# A nanobody against 6-carboxy-5,6,7,8-tetrahydropterin synthase

The starting design was a 118-residue nanobody that sat against the loops and strands of 6-carboxy-5,6,7,8-tetrahydropterin synthase from Parvularcula, using all three CDRs. Every structure and outcome here was computed, and none was tested at the bench.

Target, possibly one domain of the enzyme: MFEQRYRFHFEAAHQLGANVQDKEHPYAHVHGHSFEVYLILRGEELGPKGWLTDFSRVRQTADDIHALLDHRYLNDIEGLELPTLERLALFIFEKAKPALEKLAAVEVNRPSLGEQVRYEA

Starting nanobody: QVQLVETGGGLVQPGGSLKLSCAASGSISFIMASGWYRQAPGKQRELVATMITERRIHSEDSVKGRFTISRDNAKNTVYLQMNSLKPEDTAVYYCNALIHSGDFEDYWGQGTQVTVSS

Folding the sequences together gives this model.
């Protein structure tokens, strides 16, 4: 069994909870974070070139996902209206899986807060 | 170093218009959220309008329909179009923004005076 891991980052903001309507500080509950993501692929069979999956395909997939999420207010993205780490991990998995047939898991981290979620298919 | 600089204030007659500008300068990546506040003499600073995204705009009731917040992301500039000005709008107007410049931080401008003389 082989495992490939590919890491990328994006910068985004989100708003959670009942405090969305605080009129004195209307964006005081809008939080910006650096997010760290791992795409995790697994399989037993190597291709003809001796790799599990070409890392250039993994990198392209990560770049496409980065373009969806980077510099965004996550709450405005369809499917991320309540953008918890769990929902973000699932969203990223679903967007990446069609291009990466051996994708097995996604981890999403907020390193500044020491927080991590892993979604396993 | 990130700085916010307001311009466009001045003296105007009741019923007149002004457009305030707030230019973000320095090494910035992008503006995530922005707002305008005002403070009249002897009063607390109060919210005027905010913009998170083009679809998430809020204006206080006292200015709704008269003031419009907007943003030009290519120029890193926030605007406040003020129409139908009243003496009650006389205040120092401050720009505030949540900006990414290596990390997310809130910034305030120094303010610009708006005076509506009767």
């Amino acid at each position: 069994m082989f495992e490939q891991r590919y890491r990328f980052h994006f910068e985004a903001a989100h708003q959670l909870g009942a405090n969305v309507q605080d009129k004195e500080h209307p964006y005081a509950h809008v939080h910006g974070h650096s997010f760290e993501v791992y795409l995790i692929l697994r399989g037993e069979e190597l291709g003809p070139k001796g790799w599990l999956t070409d890392f250039s395909r993994v990198r392209q997939t990560a770049d496409d996902i980065h373009a969806l999420l980077d510099h965004r207010y996550l709450n405005d993205i369809e499917g991320l209206e309540l953008p918890t780490l769990e929902r973000l991990a699932l969203f990223i998995f679903e967007k990446a899986k069609p291009a990466l047939e051996k994708l097995a898991a996604v981890e999403v981290n907020r390193p500044s807060l020491g927080e991590q979620v892993r979604y396993e298919a | 170093q990130v700085q916010l600089v307001e311009t466009g204030g001045g003296l105007v007659q009741p019923g007149g218009s002004l457009k305030l500008s707030c230019a973000a300068s320095g090494s910035i990546s992008f503006i995530m959220a922005s707002g305008w506040y005002r403070q009249a003499p002897g009063k607390q600073r109060e919210l005027v309008a905010t913009m998170i995204t083009e679809r998430r705009i809020h204006s206080e009731d006292s200015v709704k329909g008269r003031f419009t917040i907007s943003r030009d992301n290519a120029k890193n500039t926030v605007y406040l179009q003020m129409n139908s000005l009243k003496p009650e709008d006389t205040a120092v107007y401050y720009c505030n923004a949540l900006i990414h410049s290596g990390d997310f931080e809130d910034y305030w401008g120094q303010g610009t005076q708006v005076t509506v003389s009767s």

Numbering runs sequentially along each chain, without an antibody scheme. The target's loop residue Y27 was surrounded by the binder's A33, T50 and N96, while framework L47 lay against the neighbouring target P26. CDR1 covered the target's A13 and H71, and CDR2 reached across V30 and Y73 to D76 on a helix. CDR3 rested on target strand residues E11, A12, G32 and H33.

## Round 1: S to K at position 29, N to I at position 96

The binder's S29 grazed target H71, and N96 lay against target Y27 and hydrogen-bonded to it. The predicted effect on binding was essentially nil. K29 found no lasting partner, and I96 kept the packing without the hydrogen bond, which suggests that bond was dispensable here. The starting design remained the running best.

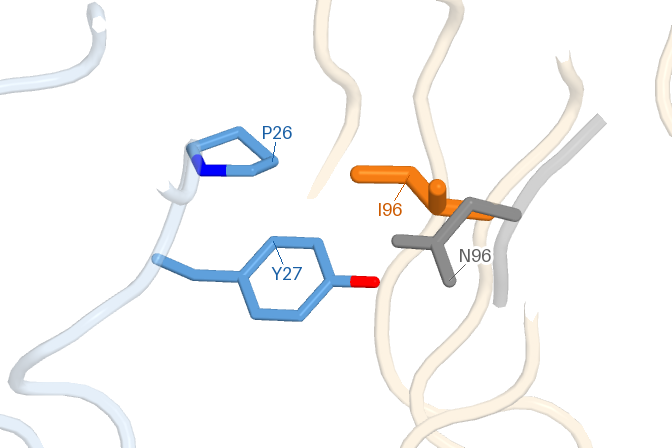
N to I at position 96 beside target P26 and Y27, with the old side chain gray, the new one orange and target residues blue. Each close-up shows one of several predicted models, with close polar atoms joined by dashes; the description keeps to bonds found in a majority of the models.

## Round 2: H to K at position 100

H100 in CDR3 touched target E11 and made a hydrogen bond to it. According to the model, lysine likely had little effect on binding, and it was not kept. A salt bridge with the glutamate was chemically plausible, but the complex was too uncertain to show one.

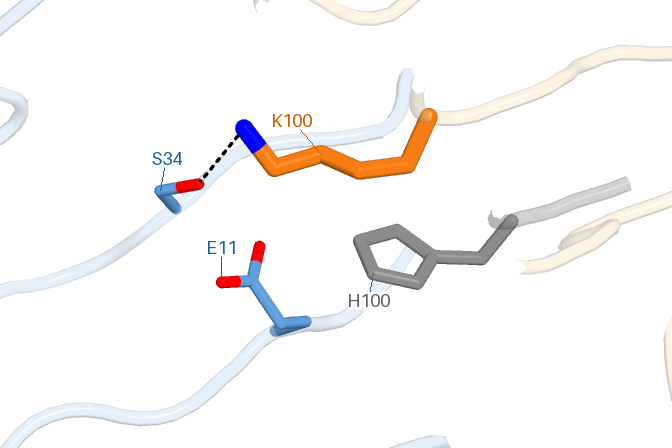
H to K at position 100, with target E11 and S34.

## Round 3: R to Y at position 56

R56 in CDR2 lay along target Y73 and formed a salt bridge with target D76. Under this substitution, predicted affinity moved downward, so R56 stayed. The binder could not be placed reliably, but a bulky neutral ring may have served the aspartate poorly.

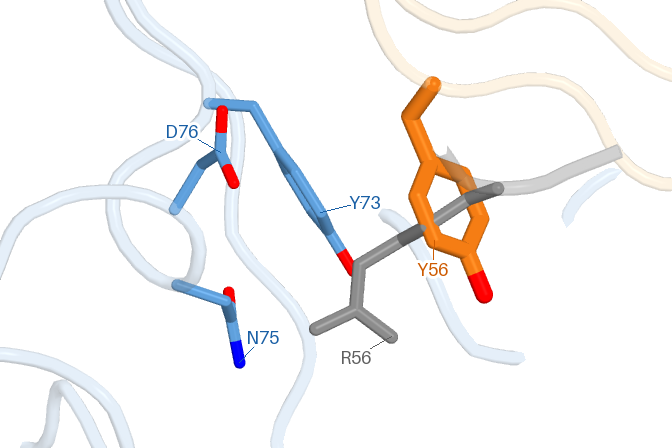
R to Y at position 56, with target Y73, N75 and D76.

## Round 4: I to V at position 52

I52 in CDR2 nestled against the target's V30 and Y73. The bottom line was that modelled binding was about the same. Valine reached both residues, so a slightly smaller branched hydrophobe apparently sufficed, though I52 was retained.

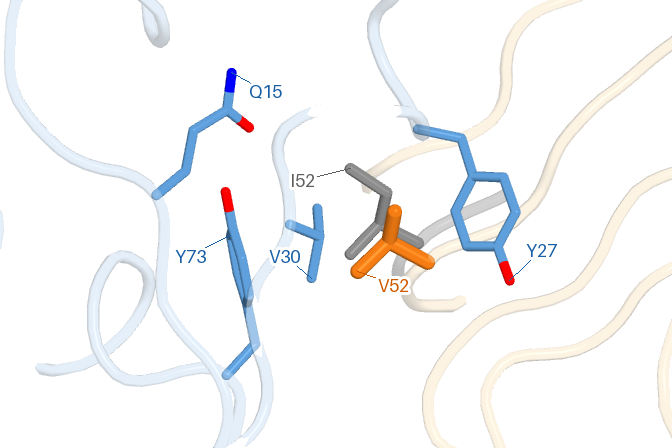
I to V at position 52, with target Q15, Y27, V30 and Y73.

## Round 5: R to F at position 55

R55 only brushed target D76. Predicted affinity turned out roughly unchanged, and the running best stood. F55 made no consistent contact, and the binder's F104 lost touch with target A12. The arginine was probably contributing little at this stage.

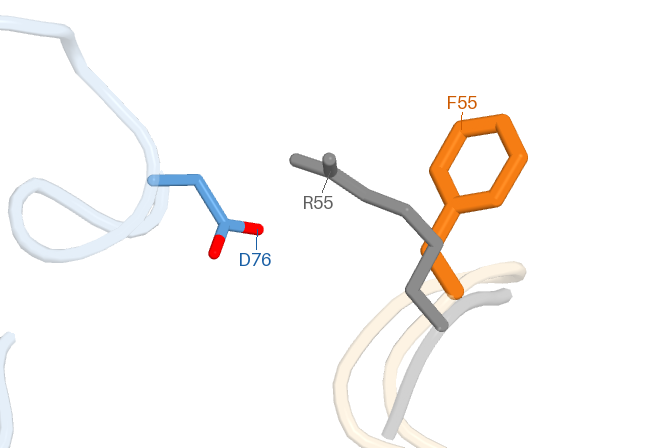
R to F at position 55, with target D76.

## Round 6: S to T at position 29, F to S at position 30

Both CDR1 residues faced target H71, S29 marginally and F30 with real packing. With this pair, engagement was expected to be impaired, and it was dropped. No trustworthy pose emerged. Removing the ring could have left H71 uncovered, but the threonine may also have contributed.

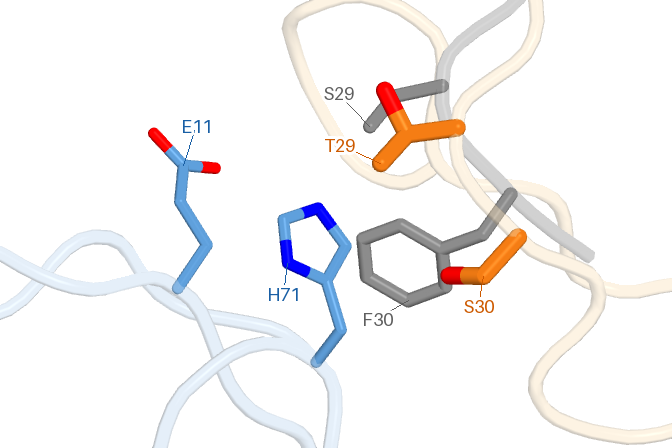
S to T at position 29 and F to S at position 30, with target E11 and H71.

## Round 7: L to W at position 98

L98 in CDR3 sat just within reach of target Y27 and V30. The computed effect of tryptophan was unfavorable, so leucine stayed. The binding mode was uncertain, though the indole may simply have been too large for the space beside that loop.

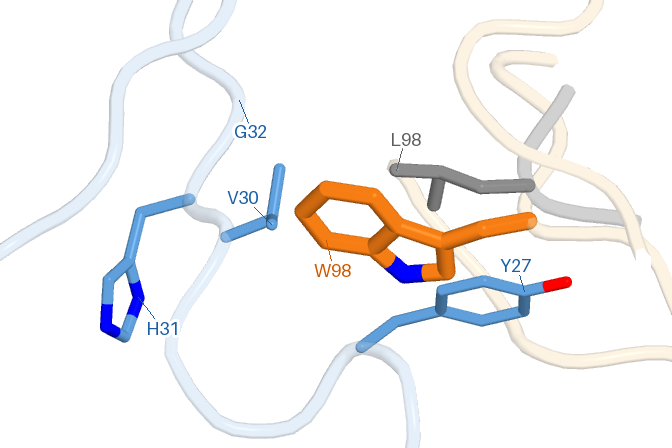
L to W at position 98, with target Y27, V30, H31 and G32.

## Round 8: F to Y at position 30, R to Y at position 56

F30 covered target H71, while R56 engaged target Y73 and D76. The model indicated that the pair likely diminished binding, and neither was kept. The pose was unresolved. Since Y56 had been unfavorable alone, this said little about Y30.

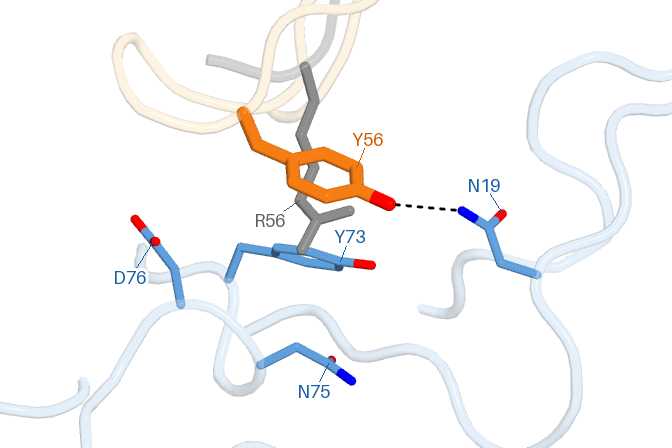
R to Y at position 56, with target N19, Y73, N75 and D76.

## Round 9: F to Y at position 30, F to A at position 104

F30 lay against target H71, and F104 spread over target A12, G32 and H33. Modelled affinity fell, leaving the running best in place. Without a dependable structure, I could not tell whether the added hydroxyl or the much shorter side chain mattered more.

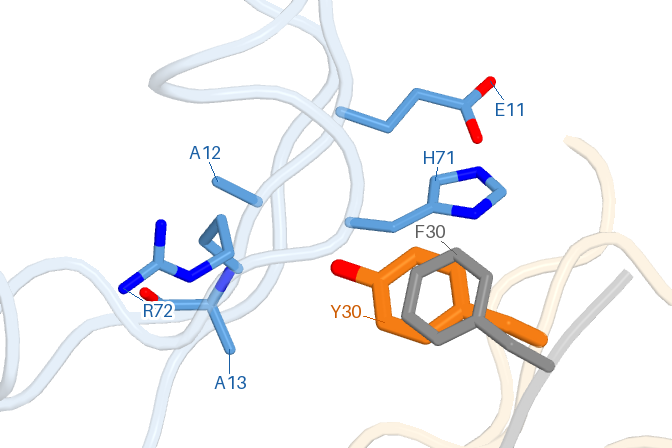
F to Y at position 30, with target E11, A12, A13, H71 and R72.

## Round 10: T to V at position 50, I to Q at position 52

T50 touched target Y27, and I52 met target V30 and Y73. The upshot was poorer predicted binding, so both were discarded. The binder had no well-defined placement. An amide might suit that greasy patch badly, or position 50 might need its hydroxyl.

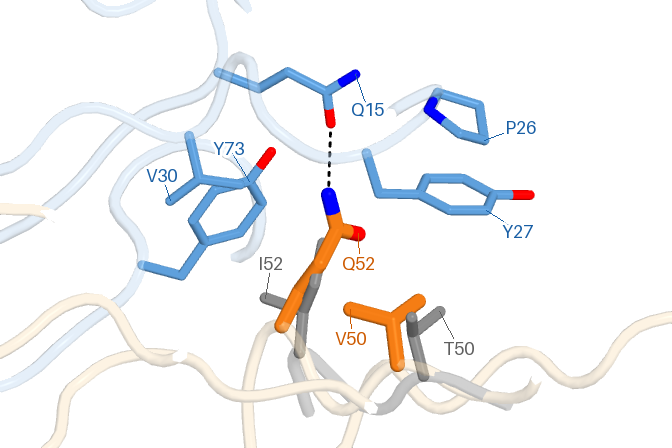
T to V at position 50 and I to Q at position 52, with target Q15, P26, Y27, V30 and Y73.

## Round 11: F to Y at position 30, R to H at position 56

The old side chains supplied packing against target H71 and Y73 and the salt bridge to D76. Computed affinity came out lower, again with an unsettled pose, and the starting design stood. All three pairs containing Y30 had lost ground, which cast suspicion on it without isolating it.

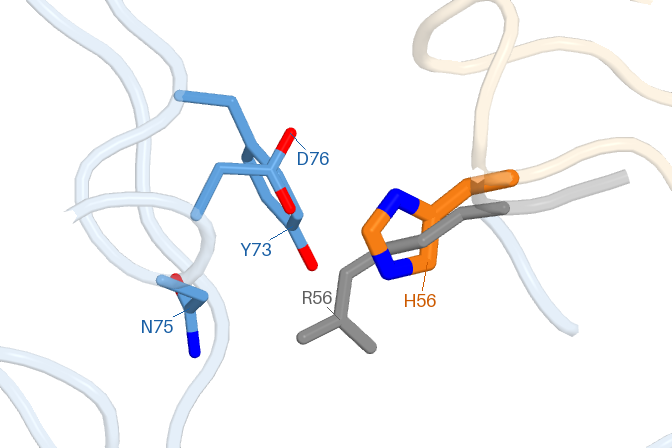
R to H at position 56, with target Y73, N75 and D76.

## Round 12: T to S at position 50, D to N at position 106

T50 rested against target Y27, which D106 in CDR3 scarcely reached. With these substitutions, engagement was predicted to be enhanced, and this became the running best. S50 and N106 met Y27 much as their predecessors had, so the contacts did not explain the gain. Losing a methyl group, a negative charge or both may have helped.

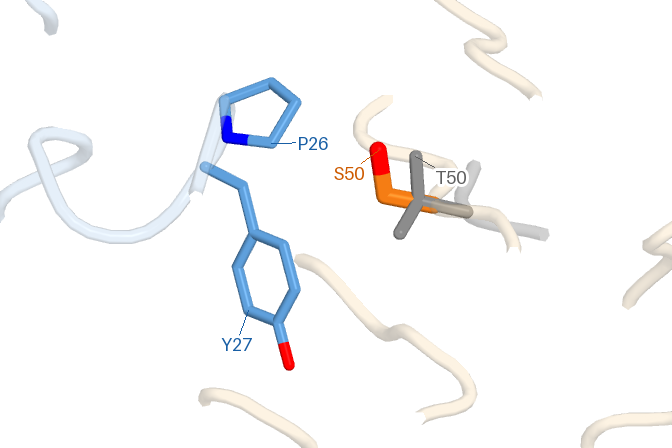
T to S at position 50, with target P26 and Y27.

## Round 13: F to L at position 30, H to R at position 58

In the new running best, F30 touched target E11 as well as H71, and H58 lay against target P26. The predicted effect was strongly unfavorable, and the pair was rejected. No credible pose was found. Each substitution removed a flat ring from the interface, and either loss could have been costly.

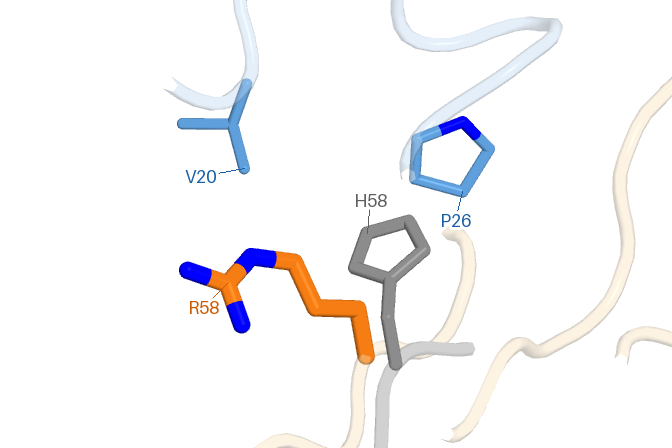
H to R at position 58, with target V20 and P26.

## Round 14: F to Q at position 104

F104 now covered target E11, A12, G32 and H33. By the model's account, glutamine likely enhanced binding, and it was carried forward.

Q104 leaned on target H31 and hydrogen-bonded to the backbone of G32. The binder's S29 gained hydrogen bonds to target E11 and H71, and F30 reached target A12. In exchange, M32 lost contact with target R72, and H100 lost its hydrogen bond to E11. Glycine leaves its backbone accessible, so an amide probably suited this spot better than a phenyl ring, and may have let CDR1 settle closer.

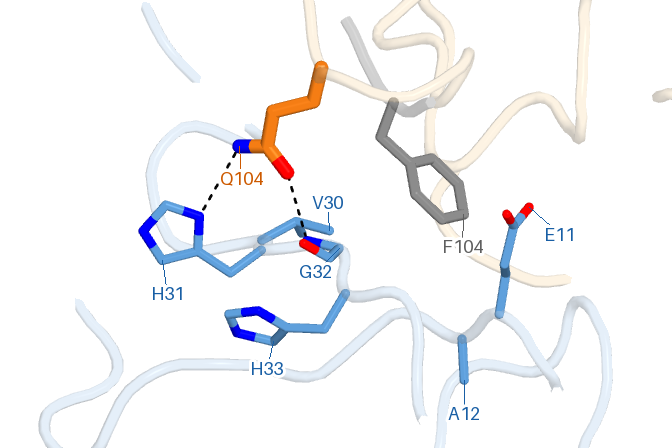
F to Q at position 104, with target E11, A12, V30, H31, G32 and H33.

## Round 15: R to H at position 56, H to Y at position 100

R56 still engaged target Y73 and D76, while H100 touched target E11 and H33 and hydrogen-bonded to S34. Predicted affinity moved upward, making this the running best.

H56 stayed against Y73 and replaced the salt bridge with a hydrogen bond to D76. Y100 lay across E11, G32 and H33, and bonded to both the side chain and backbone of S34. The binder's R55 came to rest on D76, while Q104 left target H31. Tyrosine's longer reach plausibly fitted the strand surface better, but neither substitution was tested alone. H56 was evidently compatible with this design, despite its showing alongside Y30.

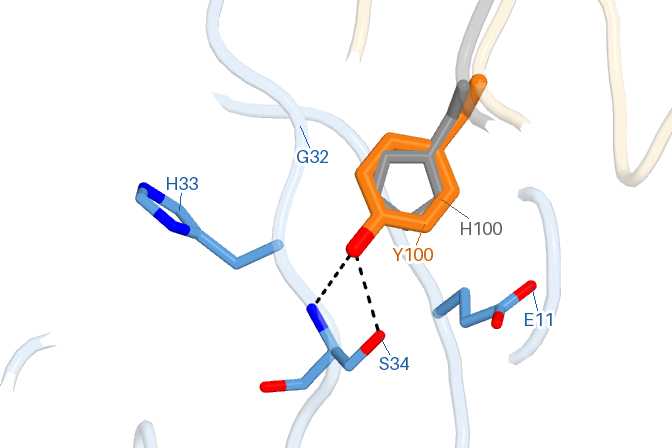
H to Y at position 100, with target E11, G32, H33 and S34.

## Round 16: G to R at position 35, A to V at position 97

These two small binder residues lay at the fringe of target Y27. The result was much poorer predicted binding, and neither was adopted. R35 hydrogen-bonded to the Y27 backbone, while V97 had no persistent contact. However, the binder's A33 lost Y27, and both S29 and F30 lost target E11. The extra bulk probably shifted CDR1, costing more than one new bond returned.

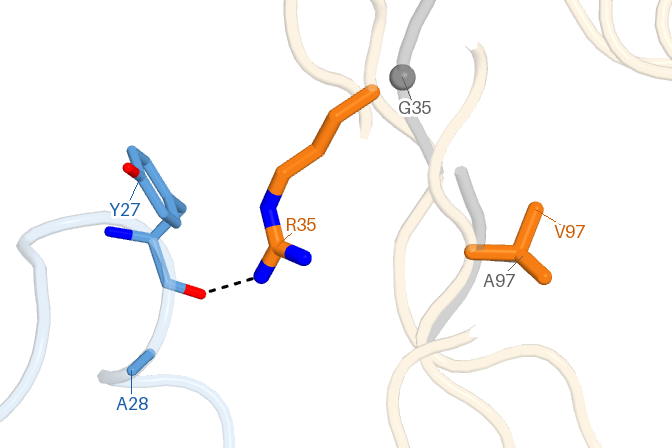
G to R at position 35 and A to V at position 97, with target Y27 and A28.

## Round 17: S to L at position 29, H to Y at position 56

S29 hydrogen-bonded to target E11 and H71, and H56 to target D76 while lying against Y73. Modelled affinity turned out far lower, so the running best held. L29 merely touched E11, and Y56 touched Y73 and D76 without a hydrogen bond. Q104 regained target H31, but that apparently could not offset losing polar partners at two sites.

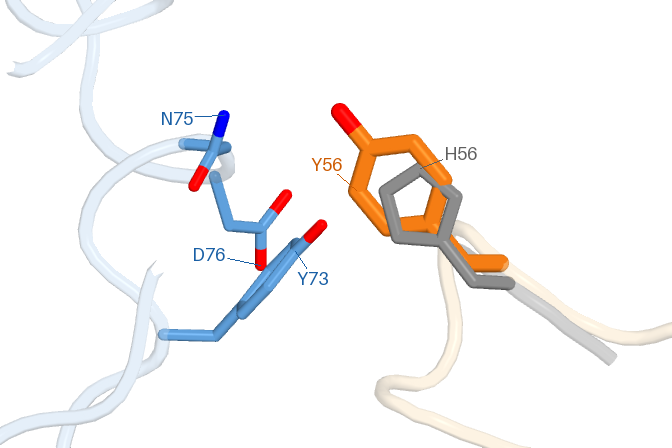
H to Y at position 56, with target Y73, N75 and D76.

## Round 18: L to V at position 98

By now L98 was seated against target Y27 and V30. With valine, engagement was predicted to weaken, and L98 was kept. V98 reached only Y27. The binder's I52 picked up Y27, while S50 lost target P26. With tryptophan also unfavorable earlier, leucine seemed about the right size to span the two loop residues.

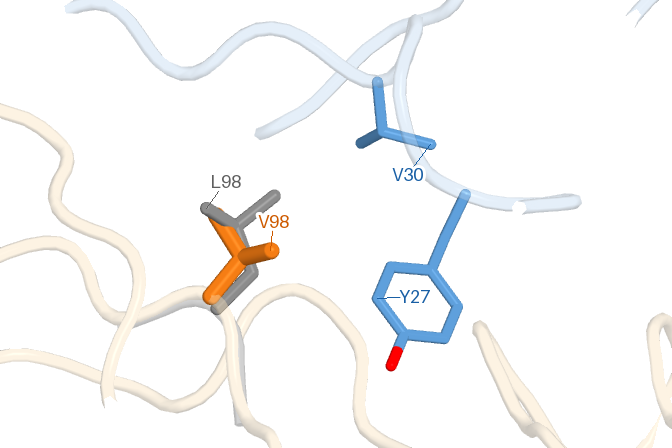
L to V at position 98, with target Y27 and V30.

## The final design

The best design overall came from round 15: QVQLVETGGGLVQPGGSLKLSCAASGSISFIMASGWYRQAPGKQRELVASMITERHIHSEDSVKGRFTISRDNAKNTVYLQMNSLKPEDTAVYYCNALIYSGDQENYWGQGTQVTVSS

It carried T to S at position 50, R to H at position 56, H to Y at position 100, F to Q at position 104 and D to N at position 106. Its predicted binding was far better than that of the start, and its interface was modelled with confidence.

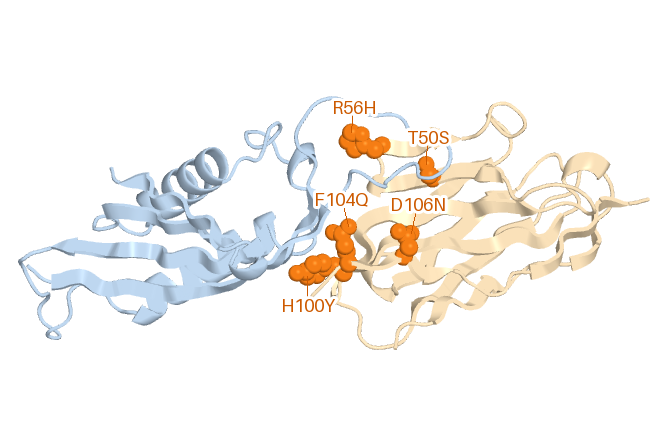
The final complex, with the target pale blue, the binder pale orange and side chains that differ from the start as orange spheres.

## What this target wants from a binder

Along the target's strands, the predictions favored side chains that could hydrogen-bond to exposed backbone. Binder Q104, the only gain traced to a single substitution, ended up bonding to the backbone of target V30 and G32, and Y100 combined ring packing with bonds to target S34. In CDR1, the preferred arrangement was a small polar S29 bridging target E11 and H71, with F30 and M32 covering the surface around target A13. Every design that replaced F30 fared worse, although each carried a second change.

Around target P26, Y27, V30 and Y73, the models favored a close fit of modest side chains: A33, L47 and S50, isoleucine or valine at position 52, and leucine at position 98. N106 accompanied S50, with no clear role of its own. Target D76 was best served by hydrogen-bond donors, namely T53, R55 and H56, and a salt bridge from position 56 was not required.

The predictions argued against tyrosine at position 56, tryptophan or valine at position 98, added bulk at positions 35 and 97 together, and trading established hydrogen bonds for packing alone.